# Side-chain replacements in a minibinder against a DUF6668 family protein

The target was a DUF6668 family protein from Nocardiopsaceae, or possibly one domain of it.

Target sequence: MSETNPLLEGAPRAPRPPAAPTLLSAPQGPDRPQPHVPVPAGPRIHRRTVNWTVPLWWMGVHGGAGESTLAELSRYGYGAGHAWPVTPTPPTVVLVARTHYYGLMRARHAATEWARGDIAADLLGLVLIADAPGALPRPLRDLARLVSGGVPRTWRIPWVPQWRLQTPTLATAPRAIHRLFAETVPSAAPPTP

Starting minibinder sequence: MDYEAMSLEELRAEFMQQYGTTDEEPFDQQVAAEIRRSRGLSLDEVVDRVAELLERDPDVGDFILNMGIEDREDLRDFVAFYQALVKKVDAAR

Modelled complex:
Amino acid sequence: MSETNPLLEGAPRAPRPPAAPTLLSAPQGPDRPQPHVPVPAGPRIHRRTVNWTVPLWWMGVHGGAGESTLAELSRYGYGAGHAWPVTPTPPTVVLVARTHYYGLMRARHAATEWARGDIAADLLGLVLIADAPGALPRPLRDLARLVSGGVPRTWRIPWVPQWRLQTPTLATAPRAIHRLFAETVPSAAPPTP
Amino acid sequence: MDYEAMSLEELRAEFMQQYGTTDEEPFDQQVAAEIRRSRGLSLDEVVDRVAELLERDPDVGDFILNMGIEDREDLRDFVAFYQALVKKVDAAR
Repeated sequence: MSETNPLLEGAPRAPRPPAAPTLLSAPQGPDRPQPHVPVPAGPRIHRRTVNWTVPLWWMGVHGGAGESTLAELSRYGYGAGHAWPVTPTPPTVVLVARTHYYGLMRARHAATEWARGDIAADLLGLVLIADAPGALPRPLRDLARLVSGGVPRTWRIPWVPQWRLQTPTLATAPRAIHRLFAETVPSAAPPTP
Repeated sequence: MDYEAMSLEELRAEFMQQYGTTDEEPFDQQVAAEIRRSRGLSLDEVVDRVAELLERDPDVGDFILNMGIEDREDLRDFVAFYQALVKKVDAAR
């Protein structure tokens, strides 16, 4: 015996309550180099030999990407500047870029070098920091999606207008920064000897 | 945070600080419209409706992802904040 609510007969029926969405997941790509990745256009990213190991490298793919800011705010890891660190054991790296065209193209280049196996790095992912308020124009949105699909994890950081007017601090950081650090920075100090 | 105690200007400033946008962007207006259509529903019901909008419209979904909203808890906090903002905007008109 089916039950029909007659109070709803003459009106558009509401859909069934939706299941809890799982669609707001961060873009995820491969966790290791892939076969058959084409050679990226443009010059190779510089390699810098470093004879010591740090727990994490924040690597900017262009000038003004924000890698030094992330290192300072997290008080963890070291800014690599715009070069792949080459260390005695494979370094752990997070790429950092802004969401303008040049930044996204540089991020694509770096992700492609990594995906080809051209650099021995443990790539955790890519941080994309907005360079303007509001939505990305469609060409940049499409490019950001493409690049994000080529790395293990992408963190999106919204525009922070106060950081144009004063030094970045955790107190002025958006929740996306706190999530980035929760996923990349250990929460507990190691035991003392 | 007590959103009801904040002025419209304070809410807009905090929203920009946390999410990098304001209620005046076109995609924000689509979310605001959904919230207005959901008047009288519980917060979780409104969150479900916003989630459906994000799923059906990839441009709106990408806009929200740019704010660093990645799971239902983030979305719930965003919707609660946005409801308070829309209420203040409507009261100011």

All structures and effects on binding described here were computed, not measured.

## Trial 1: D62N

D62N, in the binder's fourth helix, was predicted to be neutral. Asp62 had formed a salt bridge with target Arg145, and Asn62 hydrogen-bonded to the same arginine, apparently an adequate substitute. The starting design remained the template, the best design so far and the basis for the next trial.

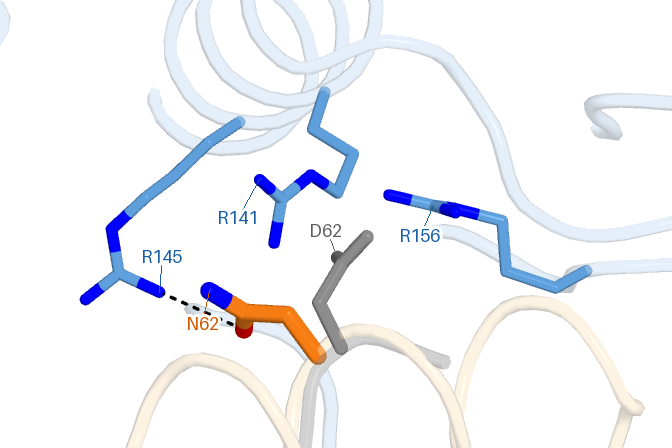
D62N near target Arg141, Arg145 and Arg156, with the old side chain gray, the new one orange and target residues blue. Only one of the repeated predictions is pictured each time, with dashes for its possible hydrogen bonds; the discussion ignores those that don't recur across predictions.

## Trial 2: E70Q

Predicted binding was stronger with the loop replacement E70Q. Glu70 had formed salt bridges with target Arg153 and Arg179, but lay near the like charge of target Glu183. Gln70 instead packed against target Trp155 and Arg156 and hydrogen-bonded to the Arg156 backbone. Relief of repulsion and a closer fit to this strand probably outweighed the lost ion pairs. Gln70 entered the template.

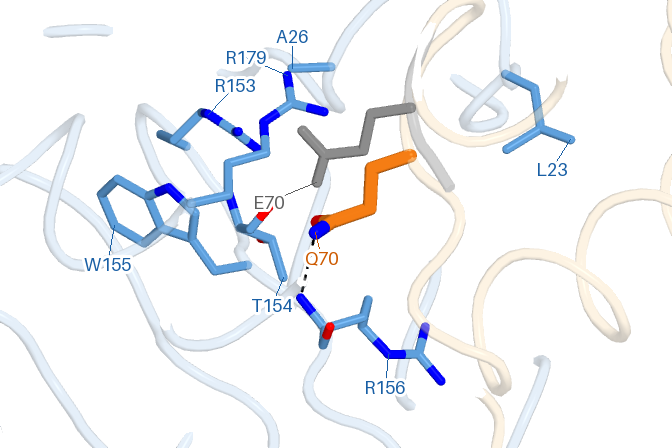
E70Q with target Arg153, Thr154, Trp155, Arg156 and Arg179.

## Trial 3: M67Q

M67Q, in the fourth helix, was predicted to impair binding. Methionine had only grazed target Pro158, and glutamine made similarly faint contact with Pro158 and Gly134. Binder Gln70, however, lost its hydrogen bond to the target's Arg156 backbone, suggesting that the polar replacement disturbed the neighboring loop. Met67 was retained.

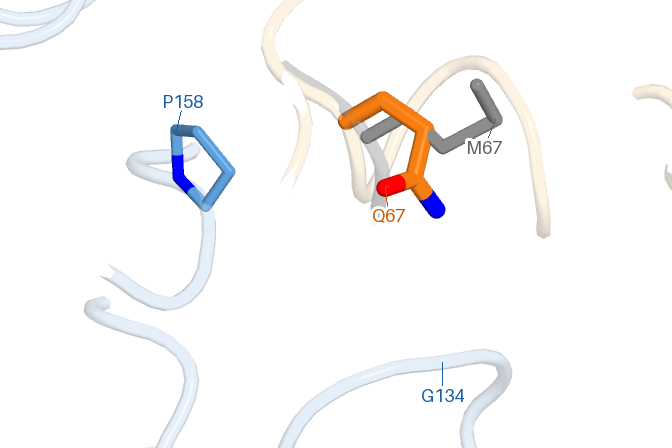
M67Q beside target Gly134 and Pro158.

## Trial 4: L54A

With L54A in its third helix, the binder was predicted to bind more tightly. Neither leucine nor alanine touched the target steadily. Elsewhere, binder Phe27 gained packing against target Ala135, while packing against target Thr172 and Leu23 was lost. These mixed shifts did not explain the gain. Ala54 was carried forward.

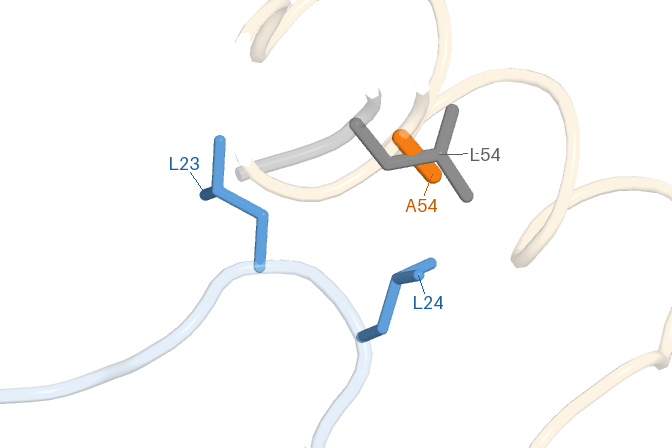
L54A near target Leu23 and Leu24.

## Trial 5: E14Y

E14Y, in the first helix, was predicted to be beneficial. Neither residue had a lasting target contact, and binder Phe27 lost its packing against target Ala135, so the contacts offered no reason for the improvement. Tyr14 joined the template.

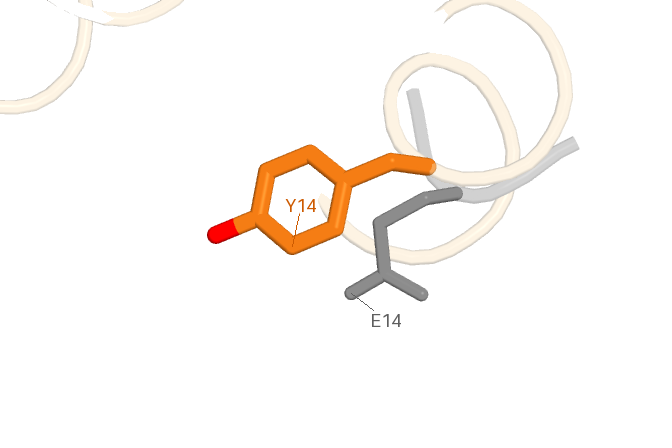
E14Y, with no target residue close enough to be drawn.

## Trial 6: E25T

Predicted binding was weaker after the loop replacement E25T. Glu25 had rested against target Gly134, whereas threonine made no persistent contact, perhaps because it was too short to reach. Renewed packing of binder Phe27 against target Ala135 did not compensate, and Glu25 stayed.

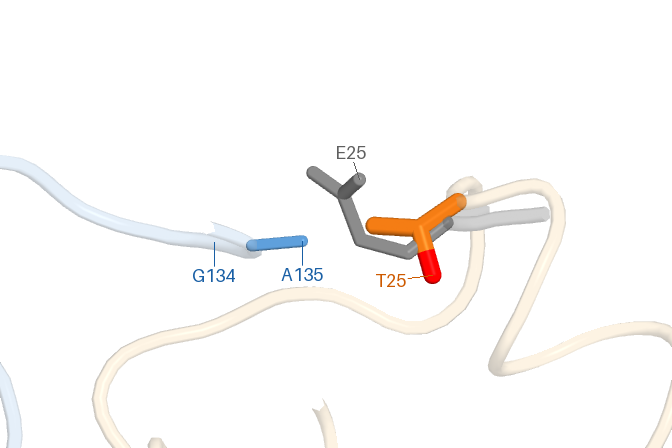
E25T beside target Gly134 and Ala135.

## Trial 7: Y19W

Y19W, in the first helix, was predicted to be deleterious. Tyrosine had brushed target Pro158 and Arg175; tryptophan brushed only Pro158. Binder Gln17 lost its hydrogen bond to the backbone of target Thr172, and binder Asp74 its salt bridge with Arg175. The larger ring may have displaced these partners. The template kept Tyr19.

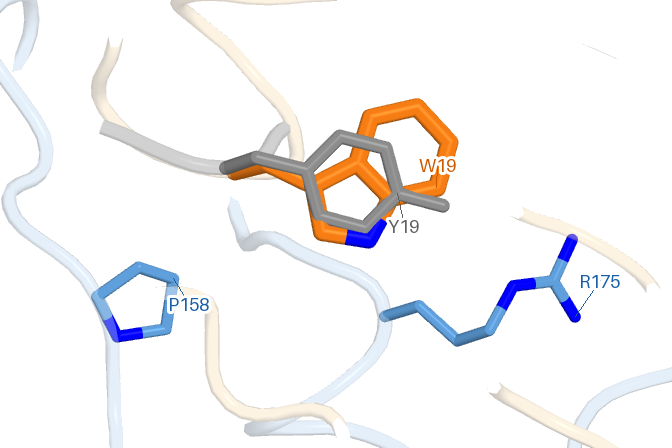
Y19W with target Pro158 and Arg175.

## Trial 8: G68Q

The loop variant G68Q was predicted to bind far more weakly. Gly68 had lain in light contact with target Arg156, Pro158 and Ala176, and with glutamine the binder could not be placed reliably on the target. There may have been no room for the side chain, or the loop may have needed a backbone conformation that favors glycine. Gly68 was retained.

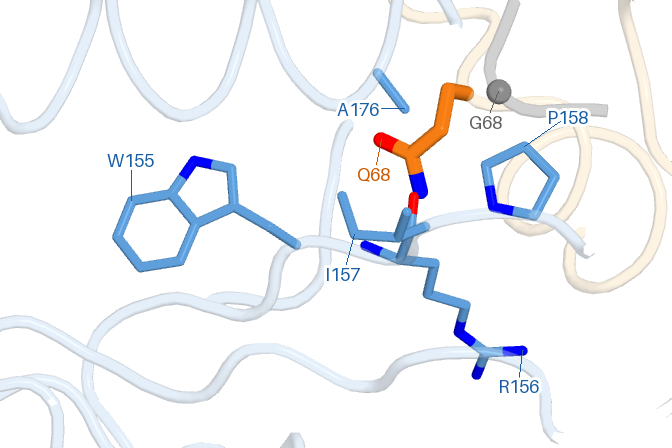
G68Q among target Trp155, Arg156, Ile157, Pro158 and Ala176.

## Trial 9: G61Y

G61Y, in the fourth helix, was predicted to impair binding. Neither residue engaged the target steadily, but binder Glu25 lost its packing against target Gly134, and binder Gln70 its hydrogen bond to the backbone of target Thr154. Accommodating the ring may have shifted the binder. The replacement was discarded.

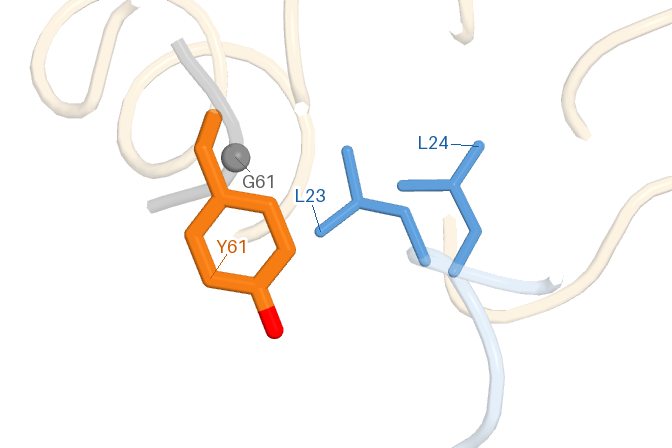
G61Y near target Leu23 and Leu24.

## Trial 10: M16I

Predicted binding was weaker with M16I in the first helix. Methionine had packed against target Pro133 and Pro161, while isoleucine reached only Pro161. Target Gly134 gained contact with binder Phe63, but lost its backbone hydrogen bond with binder Gly20 and its packing with binder Glu25. A short side chain branched near the backbone seemed to suit this site poorly. Met16 stayed.

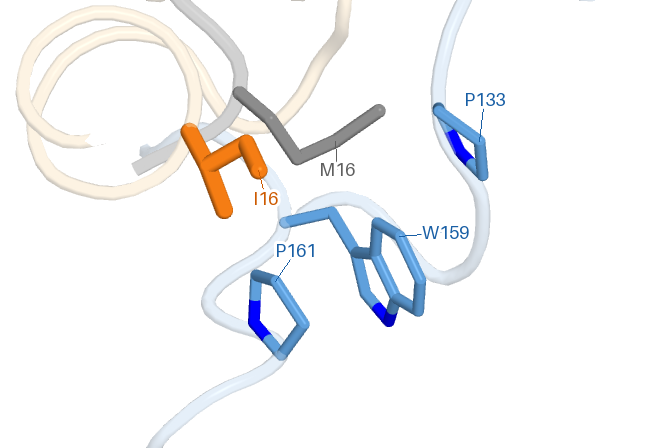
M16I with target Pro133, Trp159 and Pro161.

## Trial 11: E25L and E55D

Together, E25L and E55D were predicted to be neutral. Leu25 packed against target Pro133, in place of the contact between Glu25 and target Gly134. In the third helix, Asp55 lightly touched target Leu23 and Leu24, where Glu55 had made no steady contact. Leucine, unlike threonine, still reached the target loop, but the separate effects of the replacements were unresolved. Neither was adopted.

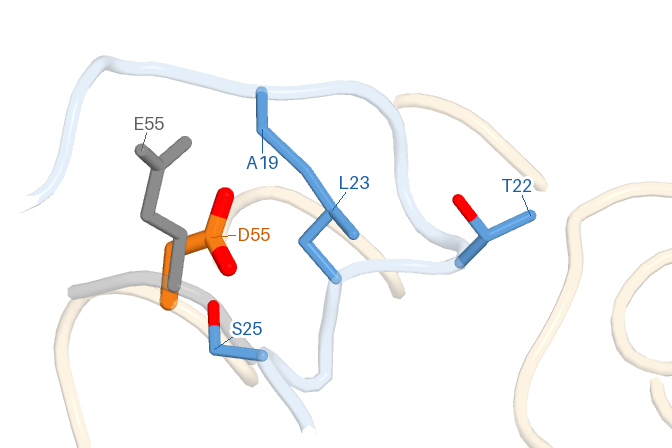
E55D near target Ala19, Thr22, Leu23 and Ser25.

## Trial 12: Q17M and N66S

The combination of Q17M and N66S was predicted to improve binding. In the first helix, Met17 packed against target Gln162, whereas Gln17 had hydrogen-bonded to the backbone of target Thr172. Binder Gln18 also gained packing against target Arg175. In the fourth helix, Asn66 had hydrogen-bonded to target Arg156 and the Gly134 backbone, which the smaller serine merely skimmed. The gain could not be assigned to either replacement alone, and both entered the template.

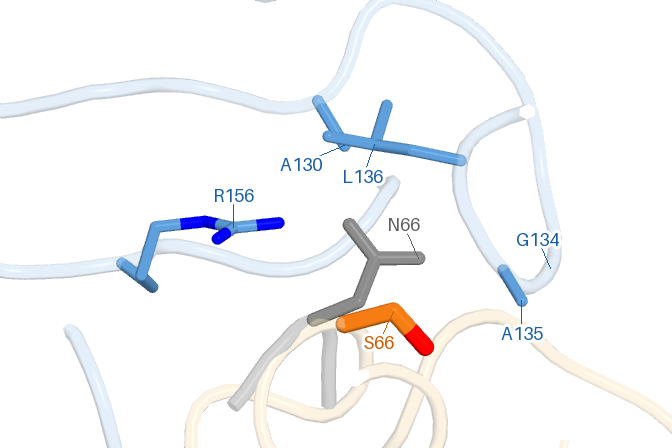
N66S among target Ala130, Gly134, Ala135, Leu136 and Arg156.

## Trial 13: D62E

The D62E variant was predicted to bind more tightly. Asp62 had packed against target Arg141 and paired with Arg145. Glu62 kept the Arg141 contact, formed a salt bridge with target Arg156 instead, packed against target Ala135 and Leu136, and hydrogen-bonded to the Leu136 backbone. Since the aspartate-sized asparagine had made little difference, the extra reach probably mattered. Glu62 was carried forward.

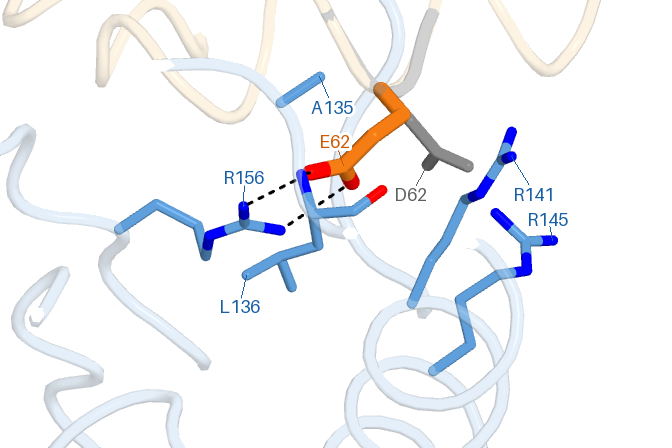
D62E with target Ala135, Leu136, Arg141, Arg145 and Arg156.

## Trial 14: S66N

S66N, a return to the original residue, was predicted to be deleterious. Asparagine restored a hydrogen bond to the backbone of target Gly134, which serine had only grazed, but binder Glu62 lost its contacts with target Ala135 and Leu136. The neighbors appeared to compete for the same target loop. Serine was thus favored, at least alongside Glu62, and was kept.

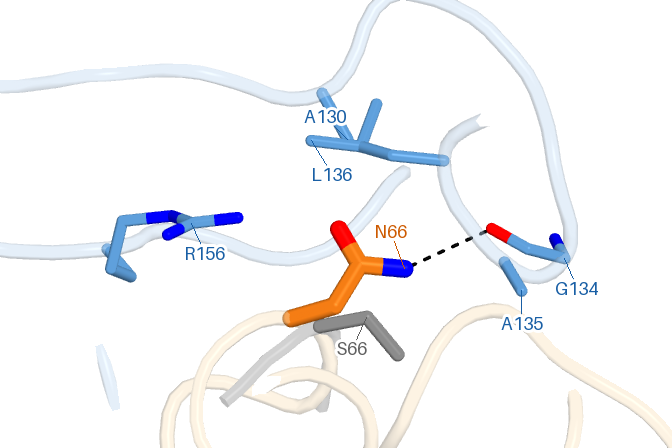
S66N among target Ala130, Gly134, Ala135, Leu136 and Arg156.

## Trial 15: Q18N

Q18N, in the first helix, was predicted to impair binding. Glutamine had packed against target Pro174 and Arg175; asparagine engaged only Arg175, adding a hydrogen bond to its backbone. Binder Met17 lost contact with target Gln162, and binder Gly20 its hydrogen bond with target Gly134. The shorter amide may have pulled the helix out of position. Gln18 was retained.

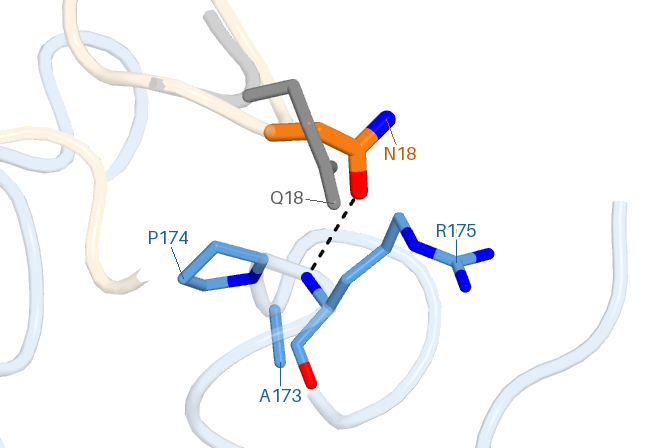
Q18N beside target Ala173, Pro174 and Arg175.

## Trial 16: M16R

Predicted binding was essentially unchanged by M16R. Methionine had packed against target Pro161, while arginine touched Pro161 and Trp159 only lightly. Its tolerance, in contrast to isoleucine, suggested that a long, flexible chain mattered more than hydrophobicity. The template kept Met16.

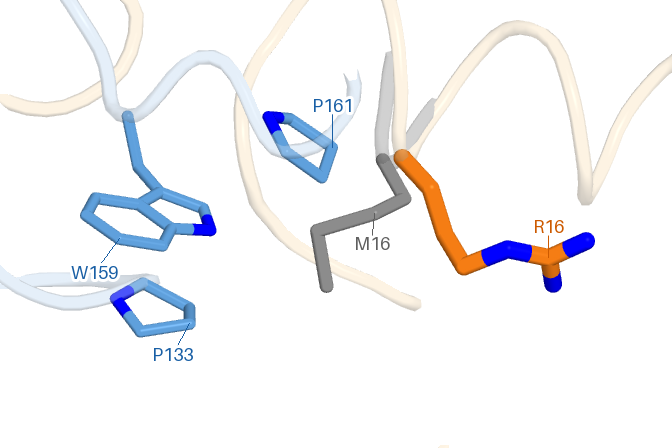
M16R with target Pro133, Trp159 and Pro161.

## The resulting design

The best design carried E14Y, Q17M, L54A, D62E, N66S and E70Q. It was predicted to bind far more tightly than the starting design, with a confidently modelled interface.

Final sequence: MDYEAMSLEELRAYFMMQYGTTDEEPFDQQVAAEIRRSRGLSLDEVVDRVAELAERDPDVGEFILSMGIQDREDLRDFVAFYQALVKKVDAAR

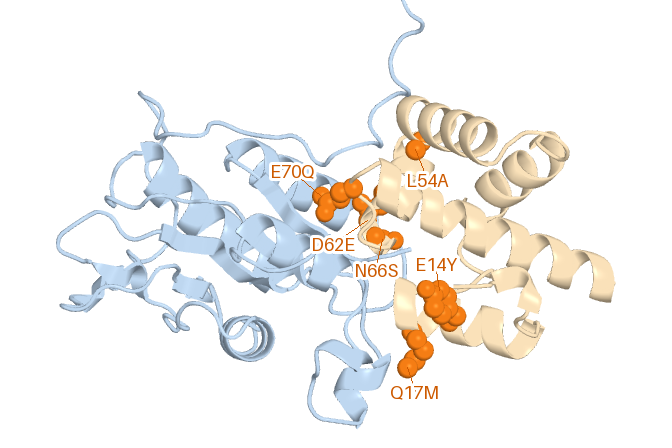
The final complex, with the target pale blue, the binder pale orange and the side chains that differ from the start as orange spheres.

## What the predictions favored

The predictions favored acidic side chains facing the target's arginines. Binder Asp59 paired with Arg138 and Arg141, Glu62 with Arg156, Asp71, Glu73 and Asp74 with Arg179, and Asp74 and Asp77 with Arg175. Of these, only position 62 was varied, and it favored glutamate, long enough to reach target Ala135 and Leu136, with a small serine beside it at 66. Position 70 instead favored a neutral glutamine, which hydrogen-bonded to the target backbone at Thr154 and Arg156.

Longer side chains at binder positions 16 to 18 covered target Pro161, Gln162, Pro174 and Arg175, while binder Gly20 hydrogen-bonded to target Gly134. The binder's hydrophobic Ile64 and Leu75 packed against target Leu23, and its Leu65 against Arg156. Tyr14 and Ala54 were favored without steady target contacts.

The predictions argued most strongly against replacing binder Gly68 with a residue as large as glutamine. They also disfavored added bulk at 19 and 61, glutamine at 67, and the shorter Ile16, Asn18 and Thr25. A new hydrogen bond, as with Asn18 or Asn66, brought no predicted benefit when neighboring contacts were lost.